The target is a HigA family addiction module antidote protein from Bacteroidota.

Target sequence: MSTYKVIGNDGRELRPAFPTHPGEVLEMELEARELKKSSFAMDLRMYPSHFSDILKGRRGISAAIALKLEKALGIDAAFWLRMQMDYDLAIERQKLVEA

Starting nanobody, numbered sequentially along the chain: EVQLVESGGGLVQAGGSLRLSCAASGFLSNRYTNYWYRQAPGKEREWVAAITPAGYTMYADSVKGRFTISRDNSKNTVYLQMNSLKPEDTAVYYCNVREMSLGRPSSAYWGQGTQVTVSS

Computed backbone of the complex, before any changes:
């Protein structure tokens, strides 16, 4: 695996064994805020199946979706995009190791 | 409306530590994402760290490994523990909260800032 530094909450280097998709973080945020997935998707003007794909990691968070999440959750669009970028890079780096 | 008051800034030598606090007048629990920003003289304000209602934390690359954001909901207070401080960390540090905005315009609330000065 190509190495890159990811620094965790405690300031220590992390070497994730499995990539974390931003959809997992989004699901945790909905739970912490006591928001229903289907109602939230409708509030974003998004089909529930599309939103479910994001939560399950089958679909990425685009800039357009990140801006909707920024407005709705008060989490900067750049955060969502950075999480998506980190996930995408981790996946691609894992492919290089497995090749 | 949320009022935010930062504290804990000051003068410290390079390599030292400071802990900033951001006390809120309102409850910070499941409605707000908490941010720290900083602004050095003559520079644009930059993001430093964030903590979400779920407890997920993120950091700017320039502070990763040195700064830790945390929240104590019982005190309506967010903290920024700053270790291994460098002169380039010198800035006014601002606490910010972002409110959930479904069905109305979003709001951001800012504190007045606290000065951090790191001497060599």
């Amino acid at each position: 695996m190509s190495t890159y530094k990811v620094i965790g909450n405690d300031g220590r280097e992390l070497r994730p064994a499995f990539p974390t998709h931003p959809g997992e973080v989004l699901e945790m945020e909905l739970e912490a805020r006591e928001l229903k997935k289907s109602s939230f998707a409708m509030d974003l003007r998004m089909y529930p199946s599309h939103f479910s794909d994001i939560l399950k990691g089958r679909r990425g968070i685009s800039a357009a979706i990140a801006l909707k999440l920024e407005k709705a959750l008060g989490i900067d669009a750049a955060f969502w995009l950075r999480m998506q970028m980190d996930y995408d890079l981790a996946i691609e780096r894992q492919k290089l190791v497995e090749a | 409306e949320v009022q935010l008051v930062e504290s804990g800034g000051g003068l410290v030598q390079a390599g030292g530590s400071l802990r900033l606090s951001c006390a809120a007048s309102g409850f910070l629990s499941n409605r707000y994402t908490n941010y720290w920003y900083r602004q050095a003289p003559g520079k644009e304000r930059e993001w430093v760290a964030a903590i979400t209602p779920a407890g997920y934390t993120m950091y700017a690359d320039s502070v990763k490994g040195r700064f830790t954001i945390s929240r104590d909901n019982s005190k309506n207070t967010v903290y920024l523990q700053m270790n291994s401080l460098k002169p380039e960390d010198t800035a006014v540090y601002y606490c910010n909260v972002r409110e959930m905005s479904l069905g109305r315009p979003s709001s951001a609330y800012w504190g007045q800032g606290t000065q951090v000065t790191v001497s060599s």

Every structure here is a computer prediction, and every effect is calculated at the modelled interface rather than measured.

We begin with L102Y in the binder's CDR3, and the predicted effect is negative. In the incumbent, our best design so far, Leu102 rests against Ala72 on a target helix. With tyrosine, the complex can no longer be modelled reliably, so we have no new contacts to read. Perhaps the larger, rigid ring fits poorly here.

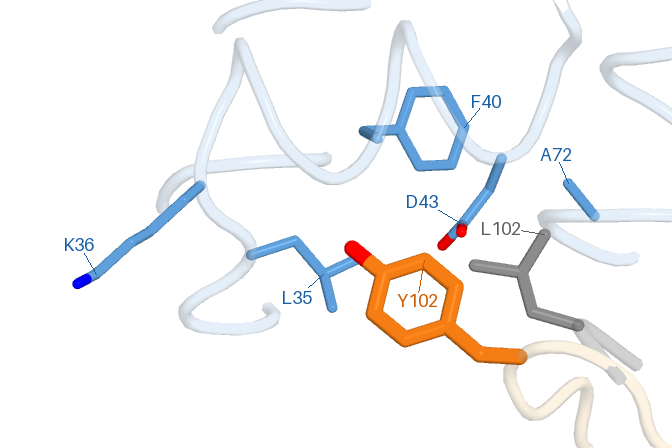
L102Y near target Leu35, Phe40, Asp43 and Ala72, with the old side chain gray, the new one orange and target residues blue. Dashes in these pictures mark polar contacts in a single prediction; only those that persist from model to model count as bonds in the text.

Pairing A54P with T57D in CDR2 has a strongly negative predicted effect. The binder's Ala54 lies against target Met28 and Glu29 and hydrogen bonds to Glu29 through its backbone, while Thr57 has no lasting contact. The variant's placement is uncertain. Proline lacks a backbone NH and could break that bond, though we cannot separate its effect from the aspartate's.

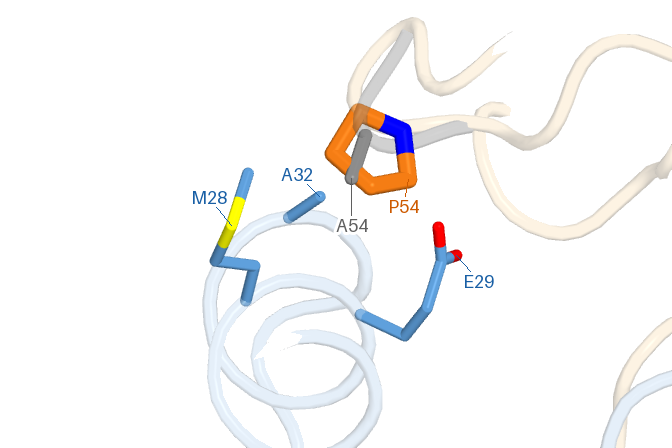
A54P laid onto the incumbent's pose, beside target Met28, Glu29 and Ala32.

For R98Y with S101G, both in CDR3, the predicted effect is negative. Arg98 forms a salt bridge with target Asp76, whereas Ser101 only grazes Lys71 and Ala72. No dependable arrangement emerges for the variant. Losing the positive charge opposite Asp76 is a plausible cause, but glycine may also loosen the loop.

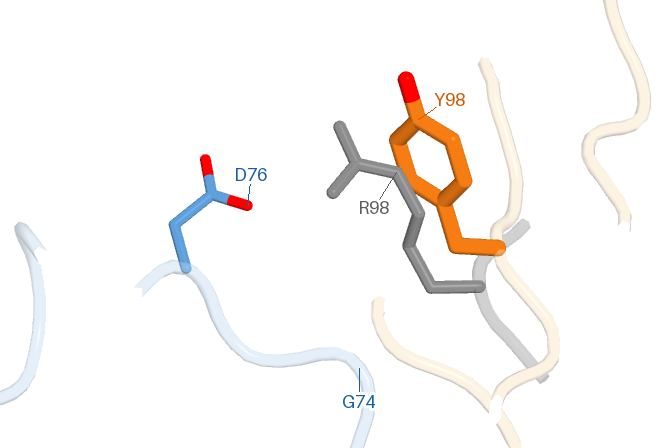
R98Y beside target Gly74 and Asp76.

Next come L102I and R104K, with a negative predicted effect. The binder's Leu102 contacts target Ala72, and Arg104 just brushes Lys71. Both replacements are conservative, keeping a hydrophobic side chain and a positive charge respectively, yet the docking becomes uncertain. The old contacts do little to explain why.

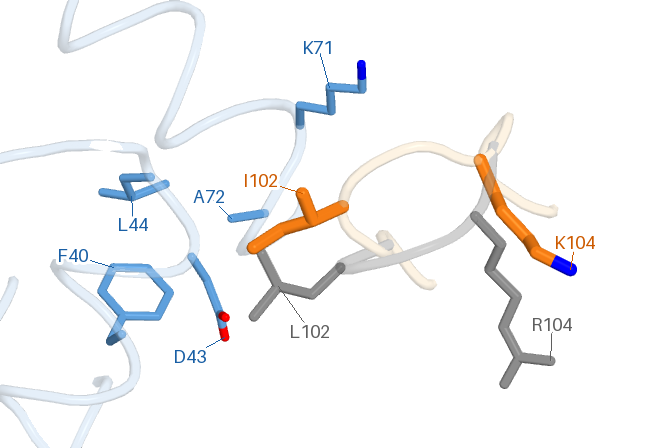
L102I and R104K near target Asp43, Leu44, Lys71 and Ala72.

The predicted effect of M58R, in CDR2, is negative. The binder's Met58 sits against target Phe79 and Met83, a hydrophobic patch well suited to methionine. Arginine leaves us without a trustworthy complex, possibly because it brings a charge onto that patch, close to the target's own Arg82.

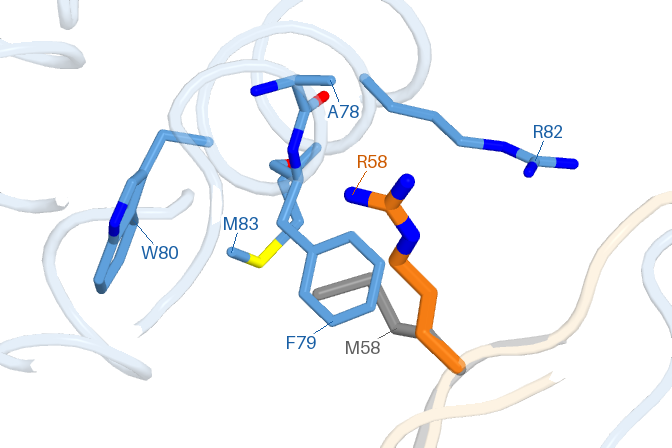
M58R laid onto the incumbent's pose, near target Phe79, Arg82 and Met83.

Combining Y35V in CDR1 with M100F in CDR3 gives a negative predicted effect. The binder's Tyr35 hydrogen bonds to the backbone of target Gly74 and Asp76 and leans on Asp76 and Phe79. Met100 only skims Arg33, Lys71 and Ala72. The new contacts are unresolved, but valine has neither tyrosine's reach nor its hydroxyl, and phenylalanine may be too bulky. Either could be responsible.

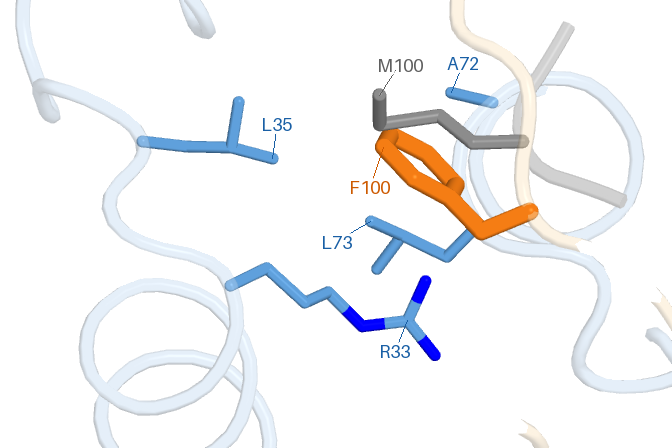
M100F near target Arg33, Leu35, Ala72 and Leu73.

With A54T and L102P, the predicted effect is strongly negative. These replacements disturb two binder contacts at once, Ala54 with target Met28 and Glu29, and Leu102 with Ala72, and no convincing fit results. Branched threonine might crowd the helix, while proline might reshape CDR3.

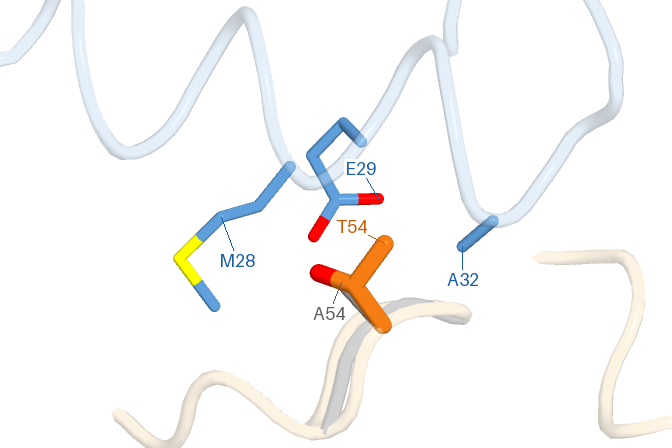
A54T laid onto the incumbent's pose, beside target Met28, Glu29 and Ala32.

T52Y in CDR2 together with S101Q in CDR3 has a strongly negative predicted effect. The binder's Thr52 hydrogen bonds to target Glu29 and nestles against Glu29 and Ile75, while Ser101 is marginal. We cannot place the variant reliably. Tyrosine keeps a hydroxyl but carries it much farther out, on a ring that may not fit, although the glutamine could also contribute.

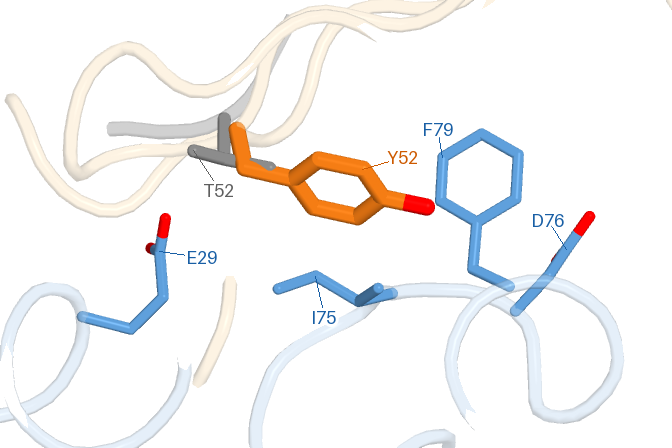
T52Y laid onto the incumbent's pose, among target Glu29, Ile75, Asp76 and Phe79.

Now take T33R in CDR1 and A54Y in CDR2, whose predicted effect is strongly negative. The binder's Thr33 lightly touches target Arg33, Leu73, Gly74 and Ile75, so arginine would put like charges close together. Tyrosine adds a large ring where Ala54 meets Met28 and Glu29. With the resulting pose in doubt, both explanations remain inferences. Every replacement of Ala54 so far has fared badly, suggesting limited room, but each came with a second change.

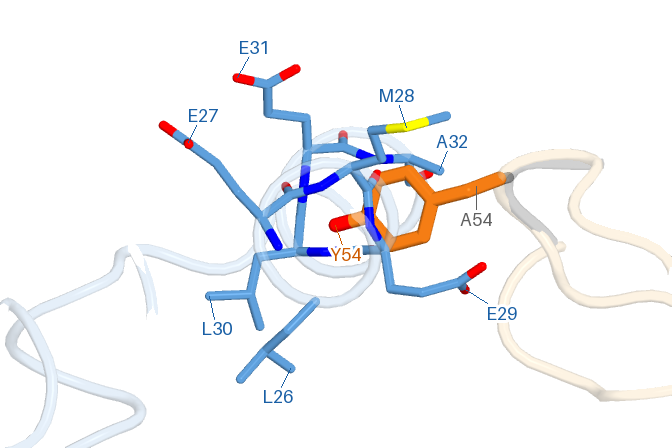
A54Y laid onto the incumbent's pose, along the target stretch from Leu26 to Ala32.

For Y59E, in CDR2, the predicted effect is neutral, and the incumbent stays. The binder's Tyr59 hardly reaches target Arg82, and glutamate finds no consistent partner. A nearby positive charge does not guarantee a salt bridge.

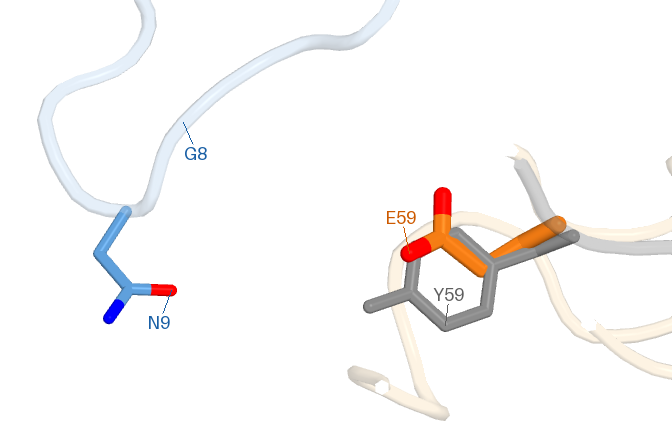
Y59E with target Gly8 and Asn9.

Y56D in CDR2 with L102M in CDR3 yields a strongly negative predicted effect. The binder's Tyr56 covers target Val25 and Met83, and Leu102 meets Ala72. The variant has no well-defined position on the target. A short, charged aspartate seems a poor match for that hydrophobic surface, though methionine may share the blame, since every design altering Leu102 has fallen behind.

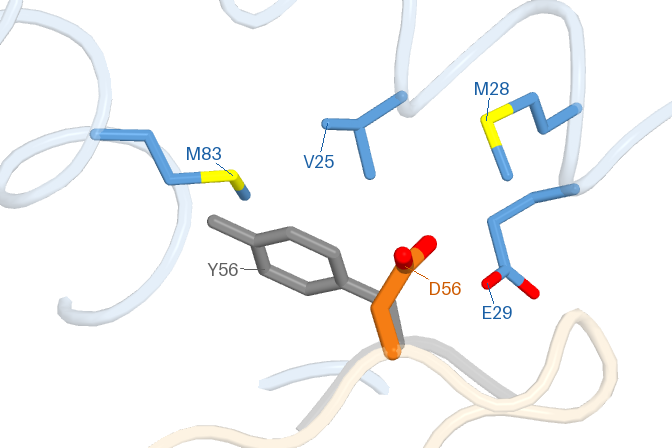
Y56D laid onto the incumbent's pose, near target Val25, Met28, Glu29 and Met83.

M100A and G103Y, both in CDR3, have a strongly positive predicted effect. Where the binder's Met100 only skimmed target Arg33, Lys71 and Ala72, the small alanine settles against Leu73. Gly103 had no stable contact, but tyrosine lies against target Asp43 and hydrogen bonds to it. The pose also shifts: binder Asn30 gains a hydrogen bond to the backbone of target Ala32, and Leu102 reaches Lys71.

Trimming one side chain may let the loop sit closer while the other extends to a new partner, but we cannot divide the credit. This design becomes the incumbent, and both replacements carry forward.

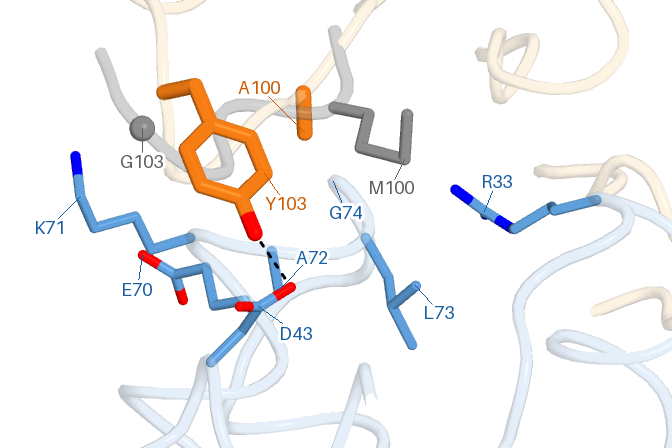
M100A and G103Y near target Arg33, Asp43, Lys71, Ala72 and Leu73.

Against this new incumbent, Y32N in CDR1 with T52I in CDR2 has an essentially neutral predicted effect. Binder position 32 makes no regular contact before or after. Isoleucine at 52 gives up threonine's hydrogen bond to target Glu29, keeps touching Glu29 and Ile75, and adds Phe79. Binder Pro53 trades its contact with target Arg33 for one with Glu29, and the hydrogen bonds from binder Asn30 and Thr33 disappear. Added hydrophobic contact may roughly offset the polar losses. Neither replacement is kept.

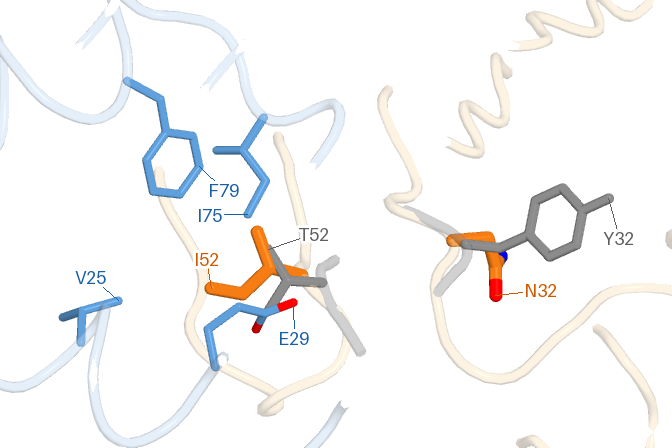
T52I and Y32N, shown with target Val25, Glu29, Ile75 and Phe79.

When Y32N is paired with Y56I, the predicted effect is positive. Binder Asn32 again stays clear of the target. Tyr56 lay on target Val25 and Met83, and isoleucine now lies on Val6 and Val25, preserving the hydrophobic character with a more compact shape.

The target's N-terminal segment also joins in. Binder Thr57 makes a backbone-to-backbone hydrogen bond with Lys5, Met58 contacts Tyr4, and Asp61 hydrogen bonds to the backbone of Met1. The contacts point toward Ile56, but it is never tested alone, and Asn32 could act indirectly. Both replacements enter the incumbent.

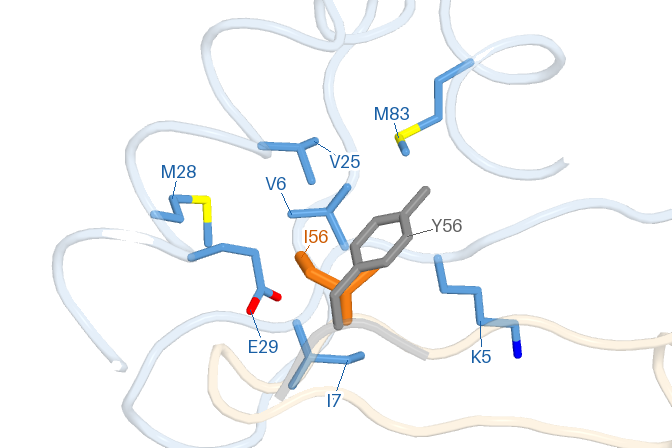
Y56I near target Lys5, Val6, Val25, Met28 and Met83.

R98N on its own has a negative predicted effect. The binder's Arg98 pairs with target Asp76, while the shorter, uncharged asparagine holds no contact. Binder Thr33 also loses its hydrogen bond to target Arg33, and Ile56 and Met58 part from Val6 and Tyr4. This isolates position 98, and together with the earlier tyrosine design it suggests that the salt bridge helps steady the wider interface. We keep arginine.

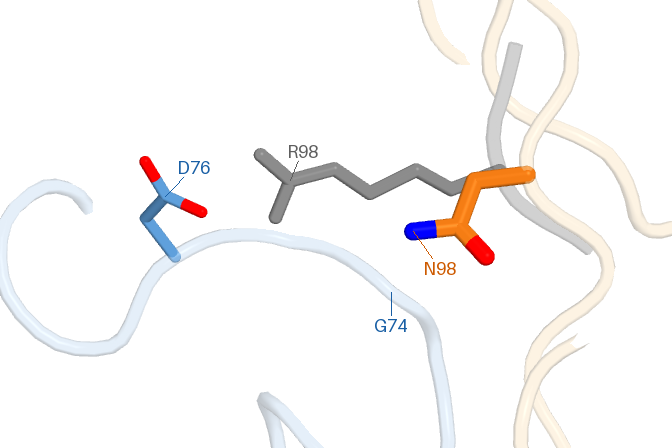
R98N beside target Gly74 and Asp76.

For P53S, in CDR2, the predicted effect is positive. Serine touches target Arg33 just as proline did, so the differences lie elsewhere. Binder Arg31 gains a hydrogen bond to the backbone of target Arg33, and Thr33 settles onto Ile75. Meanwhile, binder Ile56, Thr57 and Met58 lose their contacts with target Val6, Lys5 and Tyr4. Releasing proline's backbone constraint may let CDR1 and CDR2 seat better, apparently outweighing those losses. Ser53 joins the incumbent.

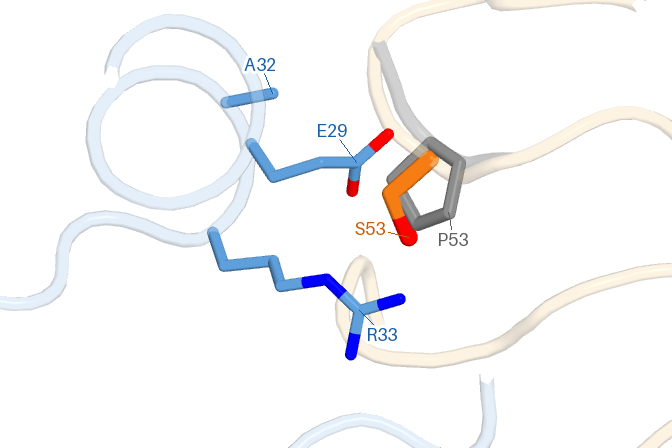
P53S beside target Glu29, Ala32 and Arg33.

That design is the best overall. It carries Y32N, P53S, Y56I, M100A and G103Y, its interface is modelled with confidence, and its predicted effect relative to the start is strongly positive.

Its sequence is: EVQLVESGGGLVQAGGSLRLSCAASGFLSNRNTNYWYRQAPGKEREWVAAITSAGITMYADSVKGRFTISRDNSKNTVYLQMNSLKPEDTAVYYCNVREASLYRPSSAYWGQGTQVTVSS

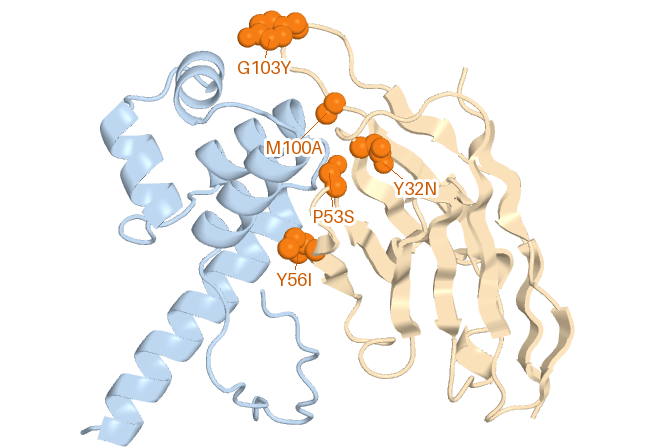
The whole final complex, with the target pale blue, the binder pale orange and side chains that differ from the start as orange spheres.

So what does this target want from a binder? The predictions favor hydrophobic cover for target Phe79, supplied by binder Tyr35, Trp47, Ala50 and Met58. Beside it, they favor a tyrosine at 35 that bonds to the backbone of the target's Gly74 to Asp76 loop, and an arginine at 98 opposite Asp76.

Along the target helix from Val25 to Arg33, they favor compact CDR2 residues: threonine at 52 and alanine at 54 bonding to Glu29, serine at 53, and hydrophobic isoleucine at 56 against Val25 and Met28. In CDR1, binder Asn30, Arg31 and Thr33 add hydrogen bonds to target Ala32 and Arg33. In CDR3, the favored combination is a small alanine at 100 against target Leu73, leucine at 102 against Asp43, Lys71 and Ala72, and tyrosine at 103 bonding to Asp43.

The predictions argue most directly against removing the binder's Arg98, putting arginine at 58 or putting tyrosine at 102. More tentatively, because the replacements came in pairs, they disfavor large rings at 52 and 54, proline or threonine at 54, arginine at 33, aspartate at 56, and any loss of Tyr35 or Leu102.